# Shaping a nanobody against the Tn916 excisionase

A tyrosine sits in a loop of the excisionase from transposon Tn916, offering a ring to lean on and a hydroxyl for hydrogen bonding. Nearby lie strands bearing both greasy and charged side chains. What should a nanobody bring to such a surface? Every structure and outcome here comes from computation, and none from a laboratory measurement.

Target: MNHTEKTVPVWKKYSLNVSEAAEYYGIGEKRLRQIAGENEGADFILEVGSHIRFKRKLFEDYLDTASTV

Starting nanobody: QVQLVESGGGSVQAGGSLRLSCAASGSTFNIILMGWFRQAPGKEREGVAALFTDDGATYYADSVKGRFTVSLDNAKNTVYLQMNSLKPEDTALYYCAALEPGGSGKASGGQYDYWGQGTQVTVSA

A model of the two together, with the target as the first chain:
């Protein structure tokens, strides 16, 4: 059941760290951190100590919605 | 429904070691994150370590990095916290927590869905 980061494709993960999210969404890490800061408490953010992860499917929904306004 | 039971707490002198266990039971197949937290008297609960079950990534608080190690035994649905080089500042009630996708109630809330009752760790000088 336990997996290493090397063996799990990014598109199958529940949540992505900032580097993985940058690769997956094509958004720079600085911009991703800015989005996280602008959306504290959002359902697509998962906080682990001082680190953040983006919930992959929920963040896709956020990006789709943001592009329509 | 998931139940979490911590064990392995106790009293130890500074420099000693303890291993905490968190046994998960019930419908555990959907758990994607296991975390260890601690709370000292008069302080807020703080995250200590976490392990993602889908990719194996681990995270540690700066105050425990290099001294604490989180690990998972899949066969037993048990997460461990190996605590080495313990300091009096590590004295706290230690909690295990677990997260499932798709929380209850409103779309957001606390990040962890299940919590154990805690196990006491006391480190004397």

Residues are numbered sequentially along each chain, without an antibody scheme. Every replacement is in the binder's loops, CDR1 to CDR3, and each step builds on the current lead, the best design so far.

## Facing the target's L46 and R53

What happens with T53V and L99Y together? The binder's T53 rests against the target's M1, and L99 against the target's L46. Predicted binding is stronger, and both replacements are kept. V53 makes no lasting contact, while Y99 retains L46, leans on the target's Y14 and hydrogen bonds to its Y14 and K55. Tyrosine's reach and hydroxyl plausibly help, though the two replacements are not separated.

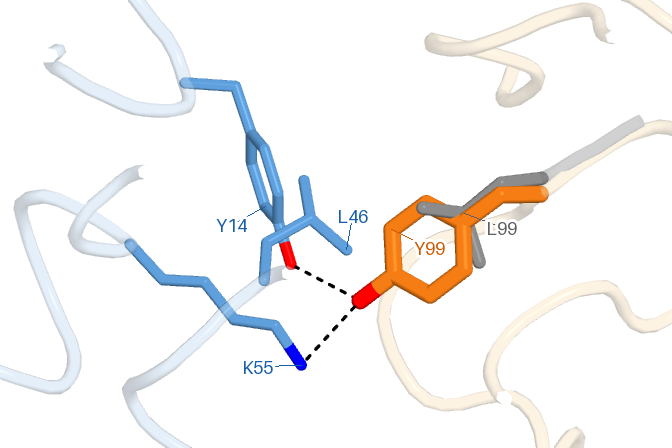
L99Y near the target's Y14, L46 and K55, with the old side chain gray, the new one orange and target residues blue. Only one of the repeated predictions is pictured each time, with dashes for its possible hydrogen bonds; the description keeps to bonds found in a majority of the models.

How does F52V fare, given that the phenylalanine covers the target's L46, V48 and R53? It strengthens predicted binding and joins the current lead. Valine touches only R53, and Y99 loses Y14, but the binder's L33 now meets V48. Removing the ring may let the surfaces settle together more comfortably.

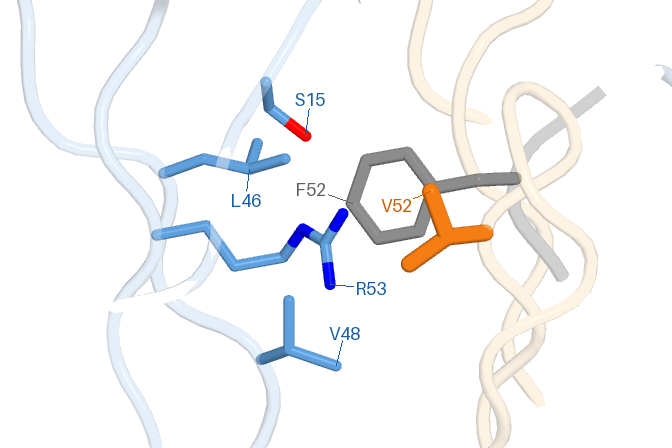
F52V with the target's L46, V48 and R53.

## Around the target's Y14 and V48

What about D54S, Y59S, Y99F and P101N at once? On the target, D54 hydrogen bonds to the Y14 backbone, Y59 lies across V48, H51 and R53 and bonds to R53, Y99 holds L46 and K55, and P101 touches Y14. Predicted binding is far weaker, with no reliable docking arrangement. Disturbing so many contacts is probably too much, but no single replacement can be blamed.

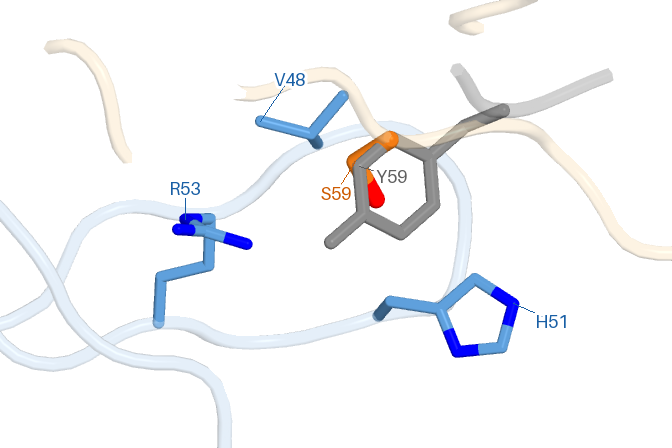
Y59S with the target's V48, H51 and R53.

The binder's L33 sits against the target's V48, so what does L33F do? Predicted binding becomes far weaker, and the nanobody finds no convincing placement. Both side chains are hydrophobic, which suggests that the rigid ring is the wrong shape for this space.

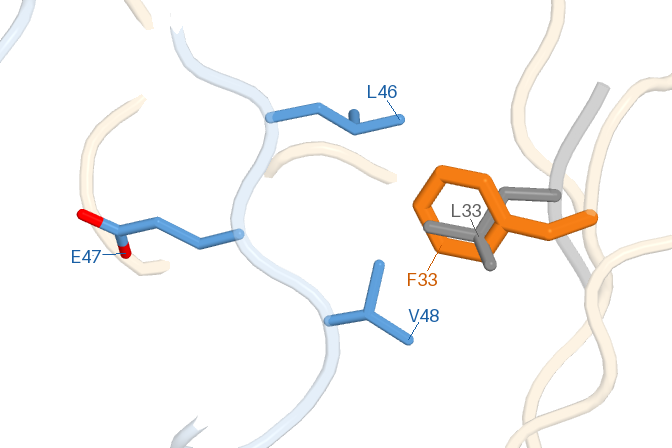
L33F with the target's L46, E47 and V48.

Where do T28I, F29Q, I32V and D54W lead? T28 and F29 have no regular target partner, I32 touches the target's Y14, and D54 bonds to that residue's backbone. The result is much weaker predicted binding and no trustworthy complex. Tryptophan cannot accept aspartate's hydrogen bond, and losing F29 might unsettle CDR1.

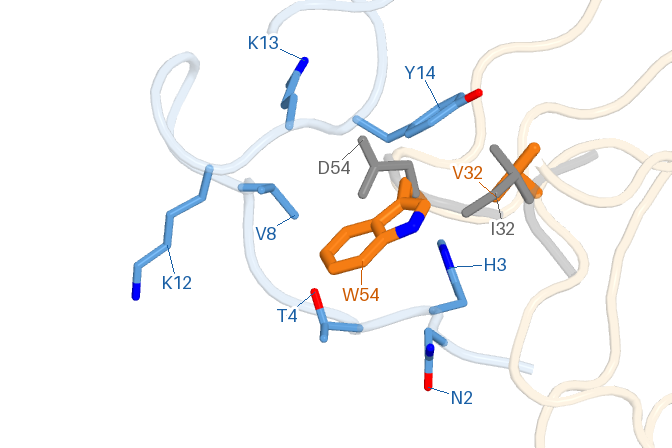
D54W and I32V with the target's K13 and Y14.

And I32L, L33P, D54S and G56D? I32 and D54 engage the target's Y14, L33 meets its V48, and G56 grazes its H3. Predicted binding is again far weaker, without a dependable pose. Proline could distort the backbone and serine may be too short for the bond to Y14, but these causes remain entangled.

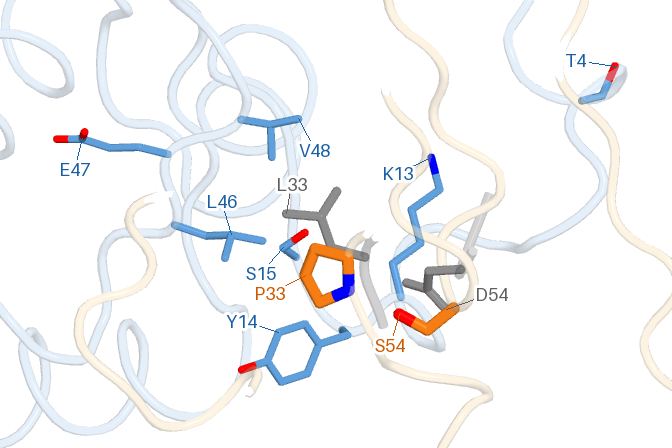
D54S and L33P with the target's Y14, L46 and V48.

What follows from D54A and P101K, where the aspartate bonds to the target's Y14 backbone and the proline rests on the same residue? Predicted binding weakens. K101 still meets Y14, whereas A54 only brushes the target's T4 and V8. The missing hydrogen bond is the likelier cause.

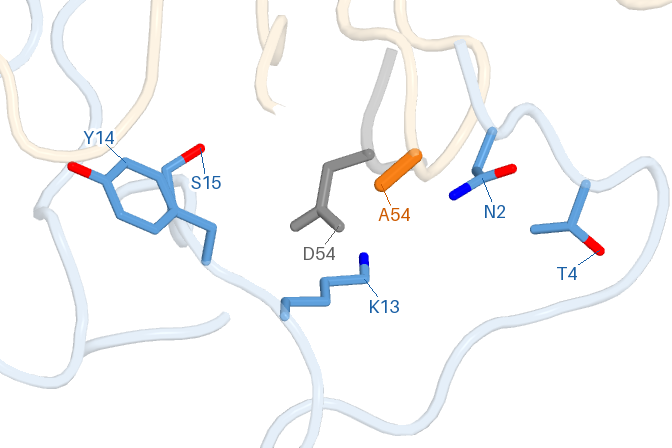
D54A with the target's T4, K13 and Y14.

## Near the target's two lysines, K55 and K13

What do T28N and Y99F change, when T28 has no steady partner and Y99 touches the target's L46 and bonds to its K55? Predicted binding is about the same, so the current lead stays. N28 remains idle, and in a shifted pose F99 lies against Y14 and L46. Ring packing may make up for the lost hydroxyl.

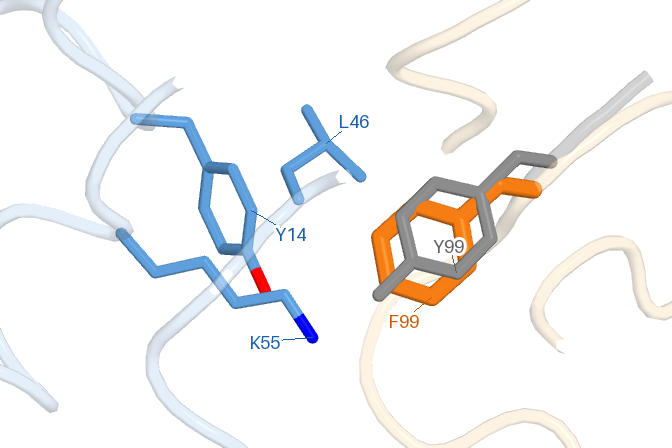
Y99F with the target's Y14, L46 and K55.

G105 only skims the target's D43 and K55, so how does G105S compare? Predicted binding hardly moves. Serine finds no steady partner, and although the binder's Y99 now leans on the target's K55 and Q111 on its L46, these contacts bring no evident gain. The replacement is not kept.

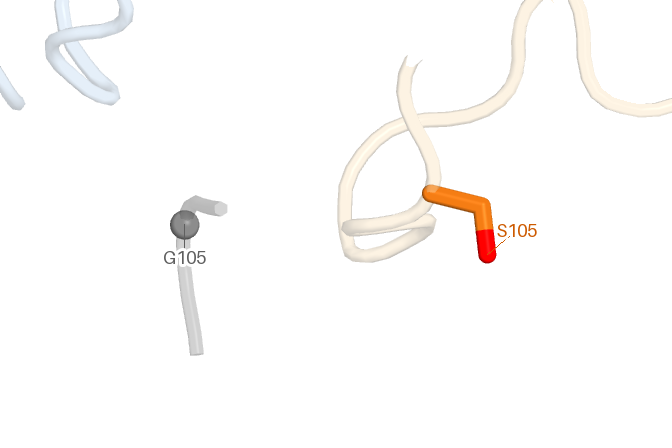
G105S, with the old binder laid onto the new pose and no target residue close enough to draw.

Now what of T28D and D55F? T28 is unengaged, while the binder's D55 forms salt bridges with the target's K13 and R53, close to its like-charged E20. Predicted binding is far weaker, and no credible pose emerges. The two bridges probably outweigh any repulsion from E20, though T28D may share the blame.

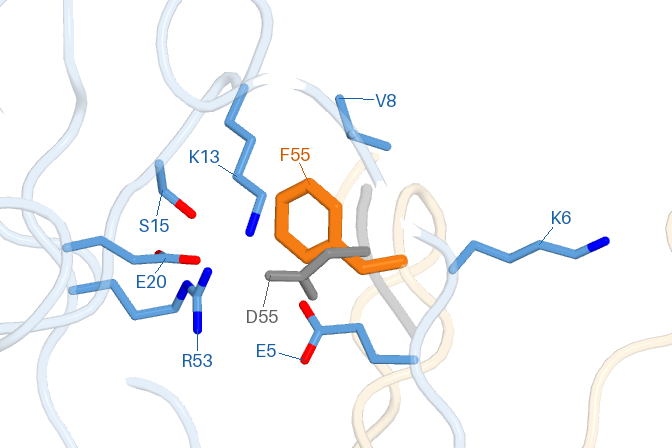
D55F with the target's K13, E20 and R53.

How do A57S and G105Y fare, with A57 just reaching the target's R53 and G105 its D43 and K55? Predicted binding is essentially unchanged, and neither is adopted. S57 still grazes R53 and Y105 grazes D43, so both seem peripheral in this pose.

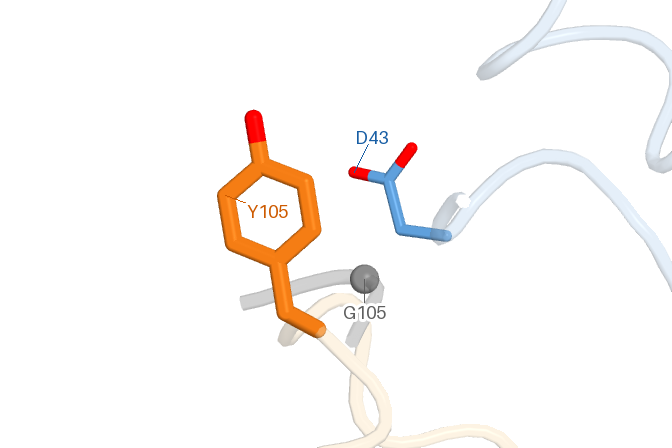
G105Y near the target's D43, with the old binder laid onto the new pose.

## CDR1 and CDR3 beside the target's Y14

What does I32L do, when it merely moves a branch in a side chain touching the target's Y14? It gives weaker predicted binding. Leucine still meets Y14, so the contacts do not explain the loss. Branching next to the backbone may suit this position better.

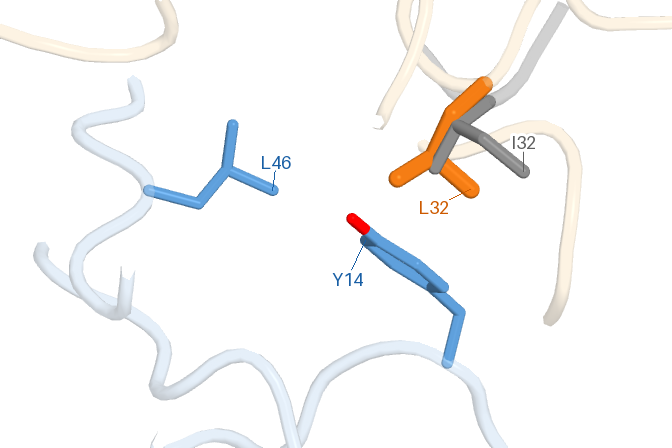
I32L with the target's Y14 and L46.

What if P101K is paired with G105S? P101 rests on the target's Y14, and G105 skims its D43 and K55. Predicted binding is stronger, and this becomes the current lead. The pose shifts: K101 lies against Y14, S105 has no steady partner, and Y99 leans on the target's K55. Since G105S alone changed little, the lysine or the pairing appears responsible, perhaps because removing proline frees the loop.

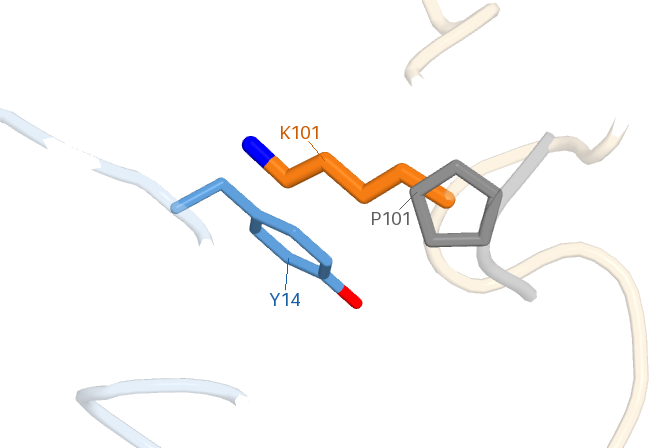
P101K with the target's Y14.

How about I32K and L33P, where I32 touches the target's Y14 and L33 now touches its L46 and V48? Far weaker binding is predicted, with no reliable placement. A charge and a backbone constraint enter a hydrophobic patch together, and either could disrupt it.

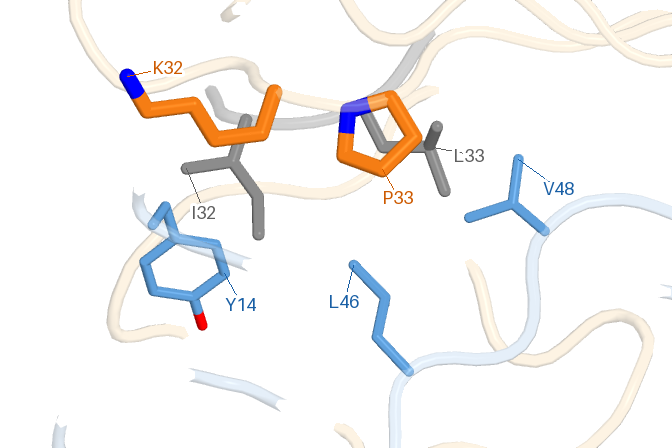
L33P and I32K with the target's Y14, L46 and V48.

What comes of I32V and V53T, with I32 on the target's Y14 and the binder's V53 unengaged? Predicted binding stays level, and the current lead stands. The pose shifts, V32 keeps Y14, and T53 brushes the target's M1 and H3. Valine shares isoleucine's branch point, which may explain why it is tolerated.

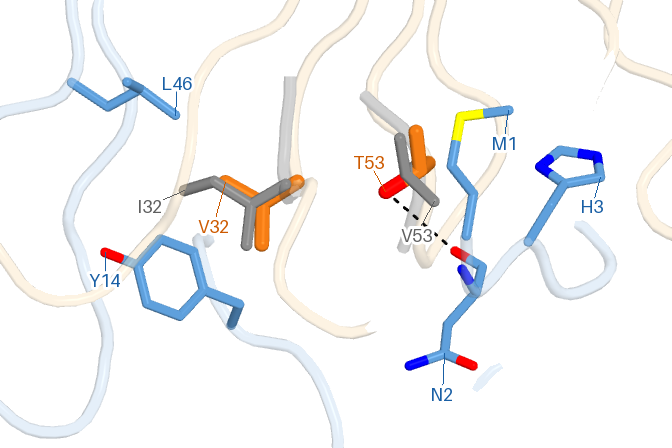
I32V and V53T with the target's M1, H3 and Y14.

And L33G with G109P? L33 covers the target's L46 and V48, while G109 has no lasting contact. Predicted binding is much weaker, and no convincing complex forms. Glycine removes the hydrophobic side chain and proline restricts CDR3, so either might be responsible.

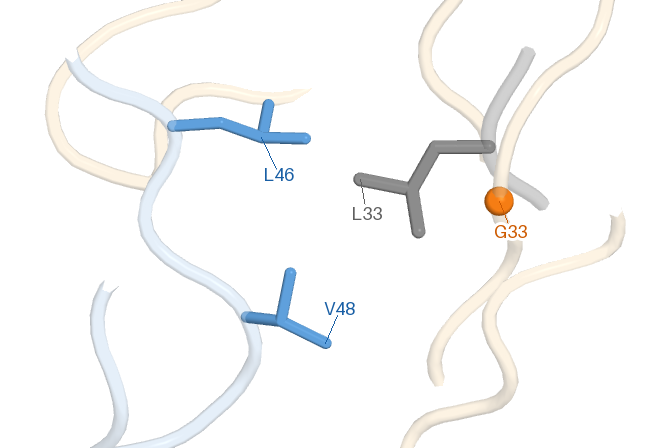
L33G with the target's L46 and V48.

What happens when I32V and V53T come with G109K and D113S? Of the four old residues, only I32 has a steady partner, the target's Y14. Predicted binding is stronger, and all four are carried forward. V32 keeps Y14, and the other three make no lasting contact. Yet the pose shifts: the backbones of the binder's G102 and G103 bond to the target's Y14 and K55 respectively, and S105 meets its G41, while Y99 stops leaning on K55. Because I32V and V53T made little difference by themselves, the CDR3 replacements probably contribute, perhaps by reshaping the loop or making it more positive near the target's acidic residues.

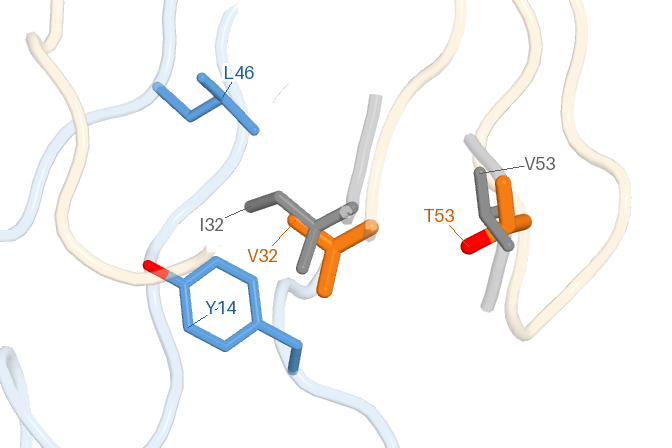
I32V and V53T with the target's Y14 and L46.

## CDR3 between the target's E47 and K55

What do V52F, T58A, S105Y and K106Y bring? V52 touches the target's R53, and T58 is unengaged. S105 meets the target's G41 and I45 and pairs backbones with its E47, while K106 forms salt bridges with its E40 and E47. Predicted binding is far weaker. Y105 keeps packing but loses the backbone bond, Y106 only grazes G41, and the binder's S108 loses a bond to E47. A58 stays idle, and F52 regains L46 and V48 as L33 loses V48. Both the lost polar contacts and the returning bulk plausibly hurt.

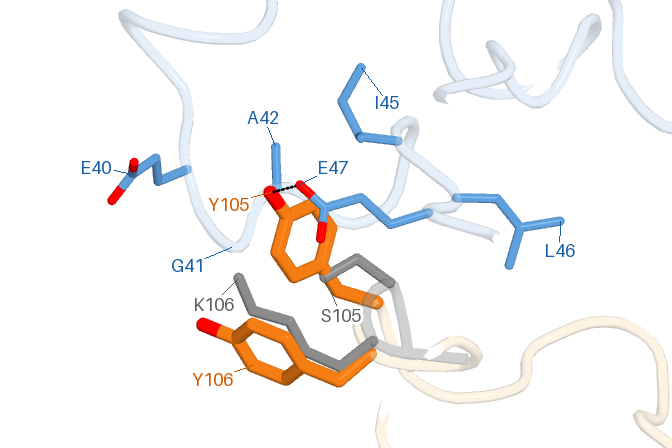
S105Y and K106Y with the target's E40, G41, I45 and E47.

G103 bonds to the target's K55 through its backbone, so what does G103Y do? Predicted binding is weaker. Tyrosine scarcely reaches K55, G102 loses its bond to the target's Y14, and S105 leaves the target's G41 and I45. The loop probably needs glycine's flexibility to hold this shape.

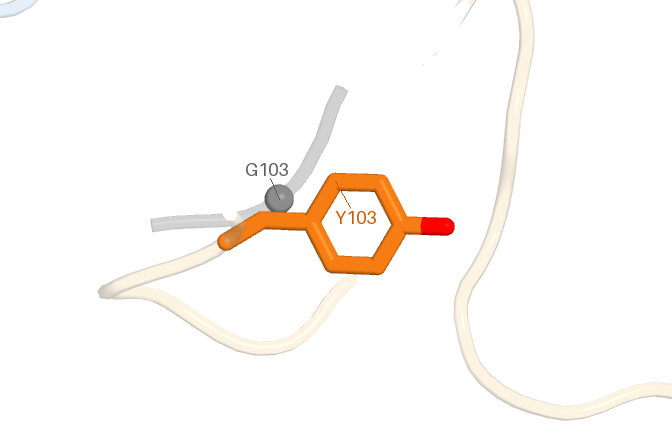
G103Y, with no target residue close enough to draw.

## The whole interface

The best design comes from the step combining I32V, V53T, G109K and D113S. It differs from the start by I32V, F52V, L99Y, P101K, G105S, G109K and D113S, with position 53 back to threonine. Its predicted binding is far stronger than the starting nanobody's, though the modelled interface is only moderately certain.

Best design: QVQLVESGGGSVQAGGSLRLSCAASGSTFNIVLMGWFRQAPGKEREGVAALVTDDGATYYADSVKGRFTVSLDNAKNTVYLQMNSLKPEDTALYYCAAYEKGGSSKASKGQYSYWGQGTQVTVSA

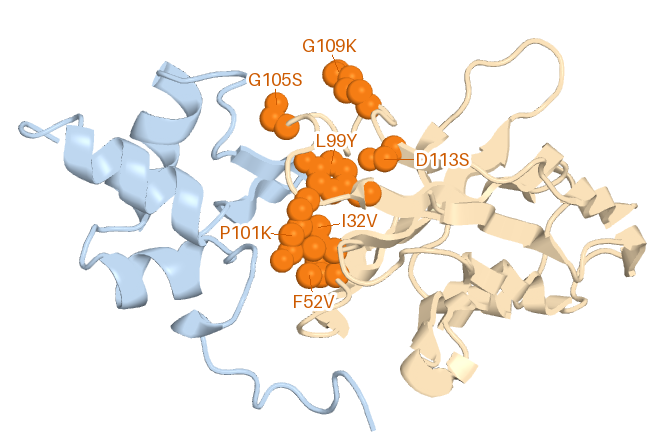
The whole complex, with the target pale blue, the binder pale orange and side chains that differ from the start as orange spheres.

So what does this target want? Around its Y14, the predictions favor valine or isoleucine at binder position 32, aspartate at 54 for the backbone bond, and lysine at 101 alongside serine at 105. Against its L46 and V48, they favor an aromatic ring at 99, leucine at 33 and a small valine at neighboring 52. The binder's D55 complements the target's K13 and R53, and Y59 spans its V48, H51 and R53, though both were replaced only in combinations.

In CDR3, the predictions favor glycine at 103 and a loop that lays the backbones of S105, A107 and S108 along the target's E47, with K106 bridging to E40 and E47. They argue against leucine at 32, added bulk at 33, 52 or 103, and combinations that strip away L33, the two CDR2 aspartates or the charge at 106.